# Binder design against an Rrf2 family transcriptional regulator

Target sequence: MFSKTCQYGIRAVIYVCSKSRNSERVGVKEICQAIDAPEFFTGKILQMLAKNKIISSAKGPNGGFYIDEDQKGIALIDIVKAIDGDNLFIGCGLGLNKCSEINPCPMHHEFKVIRDNLKTILSNKSISVLAEEVENGSVTLNRLIG

Starting minibinder: GNGEKKVKEFREDLKELKKNNLTEEDMERALDKMMELIDEHPEVSRKLHRLFEELMEEYEKRQ

The two are predicted to dock like this:
């Protein structure tokens, strides 16, 4: 469903958010270890997320990545759109050019239900809520546990 | 469309990288290129990500 880049991006944002709740800023090395990803890949993902204003960064000895107050309400759908684009939410499941409510493919209605539900779920999942759940142990970011 | 042409071009670029020693710098440039293409052609984002995931798997095997 999500690309590997998107999966790591989501996990990185949630981890950064969980640390920001404790007024901590985190560097690339800590993040890549937390999400079990190569450092170069994590670094580029973090640069992309910062460019899209999903996360923030600061330079200096107390620098690193963090979530600003304005970013706490960012939902998973915003991250998915920044990394994977909109196609997950608008495409025909069979790839037909003219698939629509007026000219439906055989699976149009079924795929629409799935896309609409996915869109709703991702829109209702803020990074701040997910970070709280990870911090209190209700969910996990570690691939070895999950 | 023009996005599908870009997917084919990206696939060929990655094949060329695989013919030689696949360095970390190669991976960074491929990732940068993929993200540029996704920005220009969001409709083929999933195909571009799949190609890069295959390259990453190959890179990790070689480590």
């Amino acid at each position: 469903m999500f690309s590997k880049t998107c999966q790591y991006g989501i996990r990185a944002v949630i981890y950064v958010c969980s640390k920001s709740r404790n007024s901590e800023r985190v560097g690339v090395k800590e993040i890549c270890q937390a999400i079990d990803a190569p450092e170069f890949f994590t670094g580029k993902i973090l640069q992309m997320l910062a460019k899209n204003k999903i996360i923030s960064s600061a330079k200096g000895p107390n620098g690193g990545f963090y979530i600003d107050e304005d970013q706490k309400g960012i939902a998973l759908i915003d991250i998915v759109k920044a990394i994977d684009g909109d196609n997950l939410f608008i495409g025909c499941g069979l790839g037909l050019n003219k698939c629509s409510e007026i000219n439906p493919c055989p699976m149009h209605h079924e795929f629409k239900v799935i896309r609409d539900n996915l869109k709703t779920i991702l829109s209702n999942k803020s990074i701040s809520v997910l970070a709280e759940e990870v911090e209190n142990g209700s969910v996990t970011l570690n691939r070895l546990i999950g | 469309g023009n996005g599908e042409k870009k997917v084919k071009e990206f696939r060929e670029d990655l094949k060329e990288l695989k013919k030689n020693n696949l360095t970390e710098e190669d991976m960074e440039r491929a990732l940068d290129k993929m993200m540029e293409l996704i920005d220009e052609h969001p409709e083929v984002s999933r195909k571009l990500h799949r190609l890069f995931e295959e390259l990453m798997e190959e890179y990790e095997k070689r480590q």

Every structure and binding outcome here is a computed prediction, not a measurement.

## Design 1: E53T

E53T, in binder helix 3, is predicted to be harmless, and the start remains the running best. Like glutamate, threonine lies against target K4 and hydrogen-bonds to its backbone, so this contact apparently needs no negative charge. The pose shifts, with binder D39 gaining a salt bridge to target K51 and binder H49 losing its hydrogen bond to target D84.

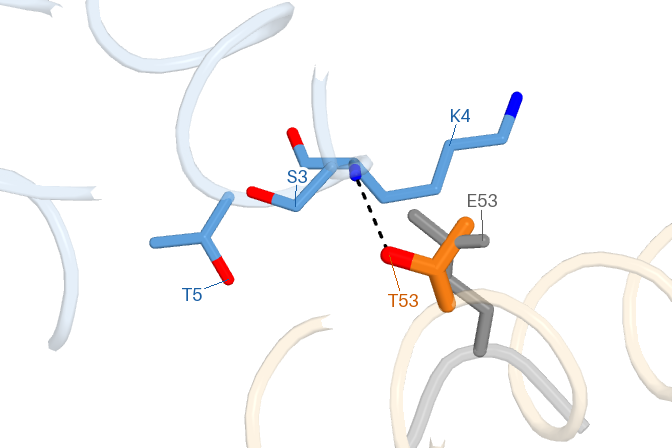
E53T beside target S3, K4 and T5, with the old side chain gray, the new one orange and target residues blue. Dashes in these pictures mark polar contacts in a single prediction; a bond that most other predictions lack is treated as absent in the text.

## Design 2: L31A and V44S

Pairing L31A in helix 2 with V44S in the following loop makes little predicted difference, and neither is kept. Alanine gives up leucine's contacts with target F41 and K44, while binder position 44 has no stable target contact either way. Gains elsewhere, including binder M35 meeting target K44, may compensate.

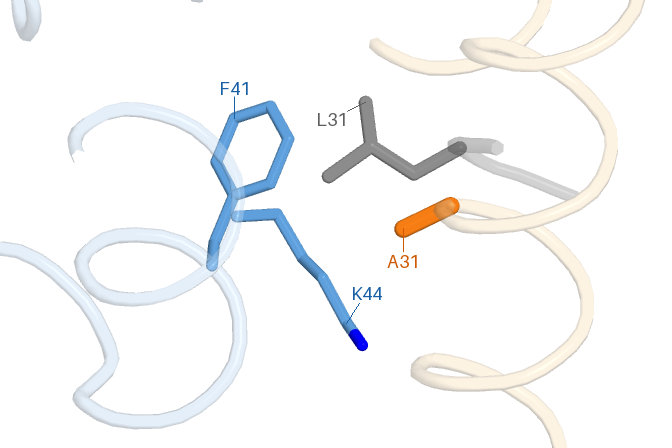
L31A with target F41 and K44.

## Design 3: M35F

M35F, in helix 2, gives a far better predicted binder and becomes the running best. Methionine rests against target M48, whereas phenylalanine reaches both M48 and T5. The broad, rigid ring probably fills the space between them better than a flexible chain does. As the only replacement, it earns the credit.

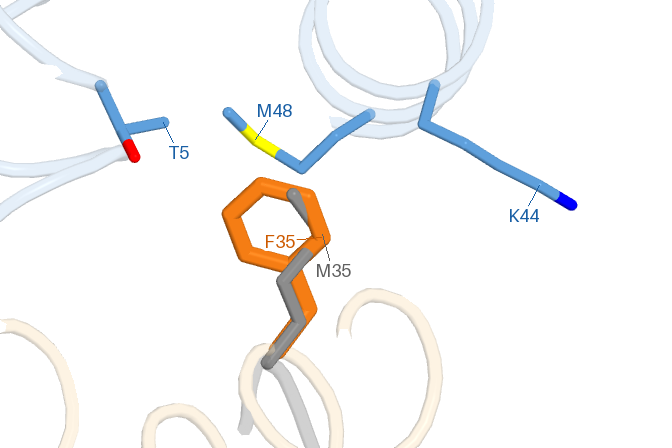
M35F with target T5, K44 and M48.

## Design 4: H49Y and E53S

With H49Y and E53S in helix 3, the design is far inferior by the score. In the running best, H49 nestles among target S3, T5, I83 and D84, hydrogen-bonding to D84 and the I83 backbone, while E53 holds target K4. The variant cannot be placed reliably. Tyrosine may be too large for that polar niche, although serine could share the blame.

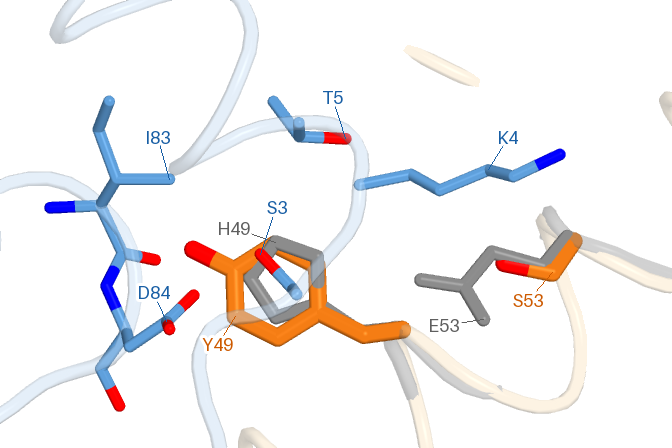
H49Y and E53S laid onto the earlier pose, with target S3, K4, T5, I83 and D84.

## Design 5: M27L and M34S

The helix 2 replacements M27L and M34S are predicted to be very harmful together. Leucine preserves the contact with target F40, but serine loses methionine's slight touch on target T5. Other contacts rearrange, with binder E28 leaving target K44 and binder M56 leaving target F40. M34 may help support the binding face, though its effect is not isolated here.

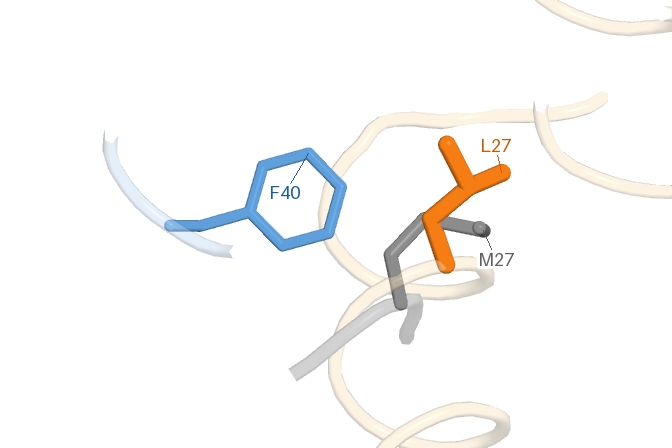
M27L beside target F40.

## Design 6: M34K

M34K alone makes a much poorer predicted binder. Lysine forms a hydrogen bond with target T5, which methionine only grazes, so the contacts do not explain the loss. One possibility is that partly burying a charge costs more than the bond returns.

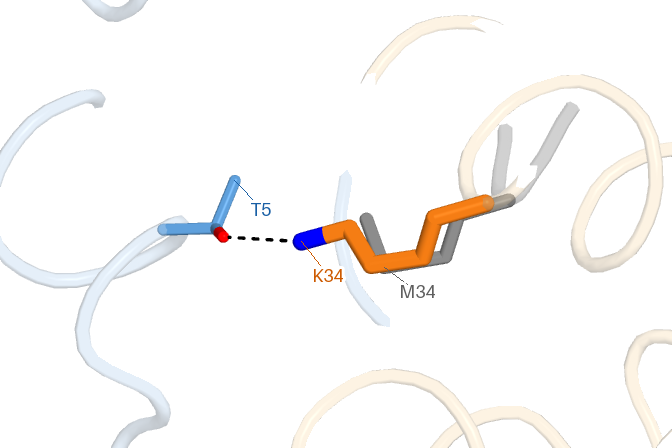
M34K beside target T5.

## Design 7: F35M and H49R

Combining F35M with H49R is far inferior by the score. No dependable pose emerges. The reversion removes the ring that spans target T5 and M48, undoing an established gain. Arginine could in principle pair with target D84, but may be too long for the space histidine occupies.

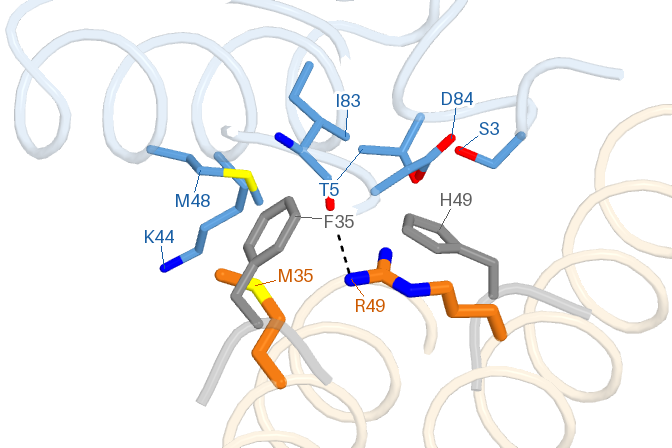
H49R and F35M with target S3, T5, K44, M48, I83 and D84.

## Design 8: D32K and F35Q

D32K plus F35Q, both in helix 2, is predicted to be strongly harmful. The binder's placement becomes uncertain, leaving only the old contacts as a guide. D32 forms a salt bridge with target K44, which lysine would probably repel, and glutamine offers target M48 a polar amide in place of a hydrophobic ring. Either could hurt.

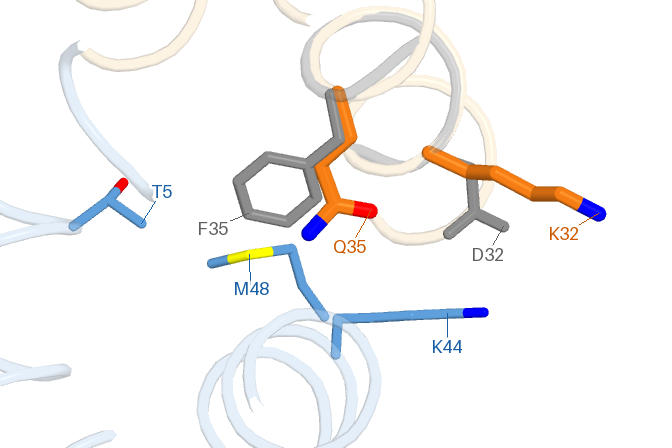
F35Q and D32K superimposed on the earlier pose, with target T5, K44 and M48.

## Design 9: F35M and Y59F

F35M with Y59F yields a far poorer predicted binder. There is no trustworthy pose to inspect. Y59, late in helix 3, normally leans on target F40, and phenylalanine removes only its hydroxyl. Losing the ring at binder position 35 is a likely cause, but the hydroxyl may matter too.

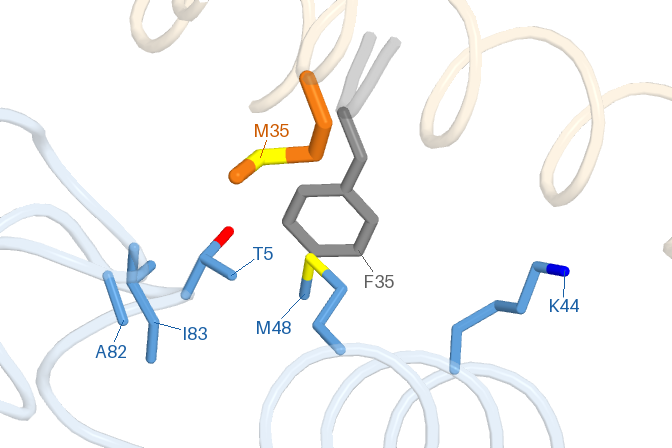
F35M with target T5, K44, M48, A82 and I83.

## Design 10: D13L and S45A

D13L in helix 1 and S45A in helix 3 are predicted to be helpful together, and they join M35F in the running best. Serine's hydrogen bond to the target D84 backbone gives way to alanine sitting against that residue. Binder L31 also gains target F40, and binder F35 gains target K44 and I45.

Position 13 has no lasting target contact before or after. Both new residues favor helices more than the old ones, so a steadier fold is plausible, but their contributions cannot be separated.

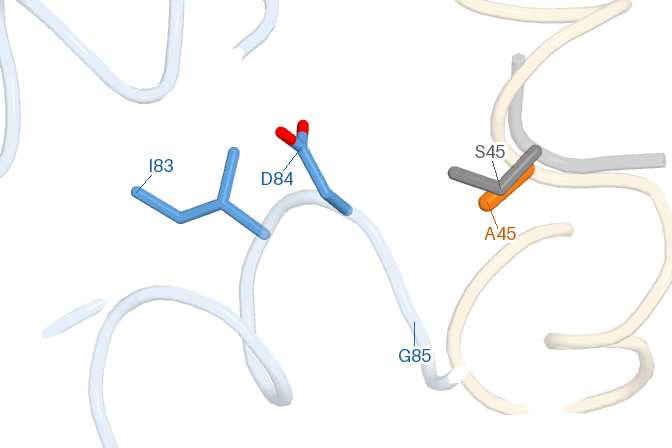
S45A with target I83, D84 and G85.

## Design 11: M34K and E53D

Against the new running best, M34K with E53D is far inferior by the score. Aspartate retains the contacts with target K4, and lysine again hydrogen-bonds to target T5. Binder D39 gains a salt bridge to target K51, while binder E28 loses target K44. Given design 6, lysine is the likelier culprit.

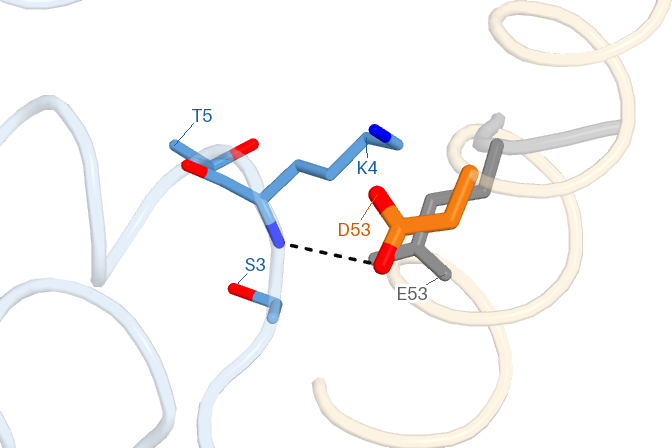
E53D with target S3, K4 and T5.

## Design 12: L17M and F35M

L17M in helix 1, together with F35M, is predicted to be very harmful. Neither residue at position 17 consistently meets the target. Where F35 reaches target T5, K44, I45 and M48, methionine keeps only M48, and binder A45 also loses target D84. This fits design 3, although L17M could additionally disturb the fold.

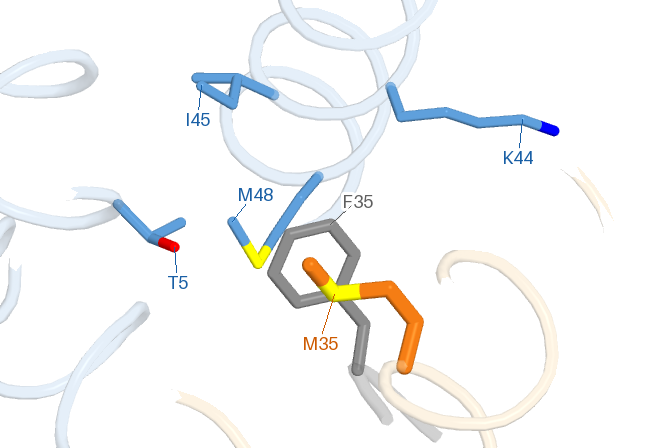
F35M with target T5, K44, I45 and M48.

## Design 13: M27I and P42H

M27I and the loop replacement P42H produce a poorer predicted binder. Isoleucine still meets target F40, and histidine skims target G85 and D86 without proline's light contact with D84. The contacts that binder L31 and F35 gain in design 10 disappear. A branched helix residue or a looser loop might change how helix 2 sits.

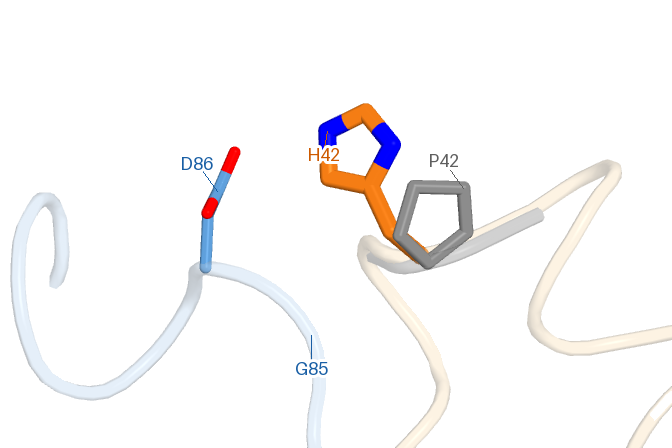
P42H with target G85 and D86.

## Design 14: M34K and R46Q

M34K combined with R46Q in helix 3 is predicted to be strongly harmful. Lysine now forms a salt bridge with target D84, and glutamine engages target N87 more fully than arginine does. However, binder L31, F35 and A45 lose target F40, K44 and D84, respectively. New charge pairs, including binder E60 with target K4, apparently cannot offset the lost packing or the cost of replacing M34.

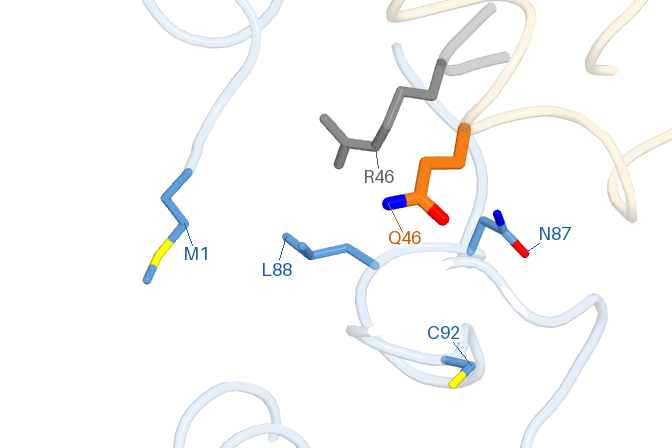
R46Q with target M1, N87, L88 and C92.

## Design 15: M27F and E53W

Introducing M27F and E53W gives a much poorer predicted binder. The original side chains meet target F40 and K4, respectively, but the variant finds no convincing placement. One or both rings may be too bulky, so the benefit of an aromatic at position 35 need not transfer to other sites.

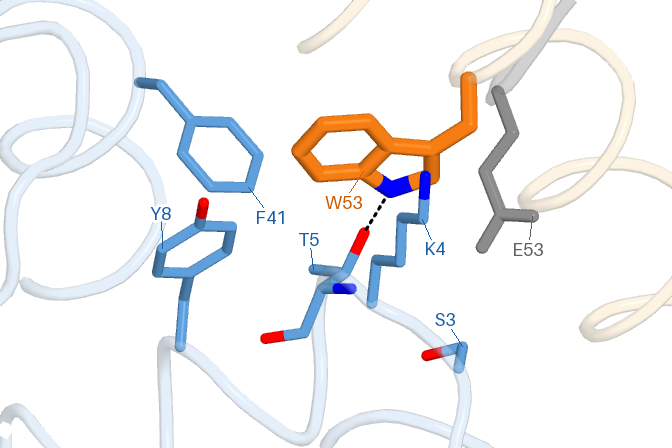
E53W with target S3, K4, T5, Y8 and F41.

## Design 16: K47Q

K47Q, in helix 3, is predicted to be harmless and is not carried forward. Neither side chain makes a persistent target contact, which probably explains why removing the charge matters so little.

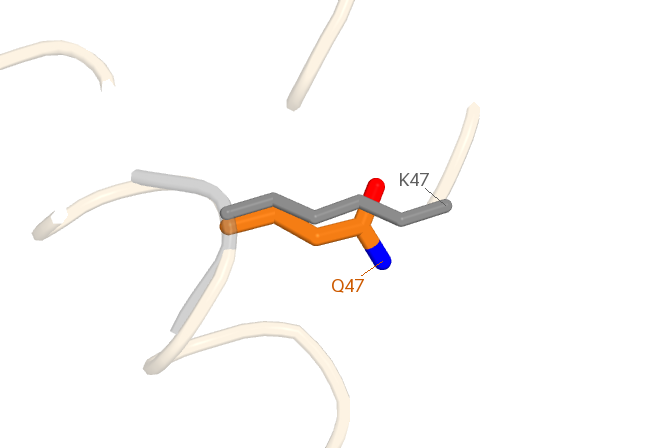
K47Q, with no target residue near enough to draw.

## Design 17: H49N and E60M

With H49N and E60M in helix 3, the design is superior by the score and becomes the running best. Asparagine packs less extensively than histidine, but keeps the contact with target S3 and the hydrogen bonds to D84 and the I83 backbone, and adds a hydrogen bond to T5. Binder R46 now lies against target D84 and forms a salt bridge with it.

The compact amide may suit this polar niche better. Position 60 has no regular target contact in either form, though an indirect contribution remains possible.

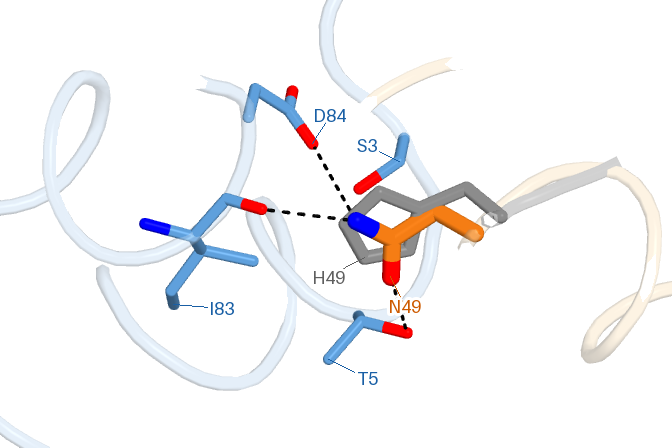
H49N with target S3, T5, I83 and D84.

## The final design: D13L, M35F, S45A, H49N and E60M

Design 17 is the overall best, a far better predicted binder than the start, with a confidently modelled interface.

Final sequence: GNGEKKVKEFRELLKELKKNNLTEEDMERALDKMFELIDEHPEVARKLNRLFEELMEEYMKRQ

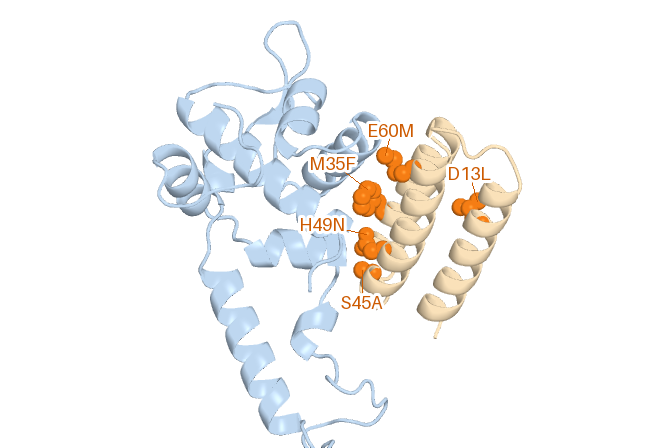
The final complex, with the target pale blue, the binder pale orange and side chains that differ from the start as orange spheres.

## What this target wants from a binder

The predictions favor hydrophobic coverage of the target's helical surface from F40 to M48. The best-supported choice is phenylalanine at binder position 35, spanning target T5, K44, I45 and M48. Binder M27, L31, F52, M56 and Y59 cover target F40 and F41, helped by binder E24 and E28, while the acidic binder D32 pairs with target K44.

Around target S3, T5, I83 and D84, they favor a compact hydrogen-bonding residue at binder position 49, with a small A45 and a basic R46 beside target D84. Both N49 and A45 arrive with a second replacement, so their individual value is less certain. Glutamate or threonine at binder position 53 can hold target K4.

The predictions argue most clearly against lysine at binder position 34 and against losing the F35 ring. Paired replacements also caution against bulky residues at 49 or 53, a positive charge at 32, and replacing M27. An added hydrogen bond or salt bridge does not by itself make a better predicted binder.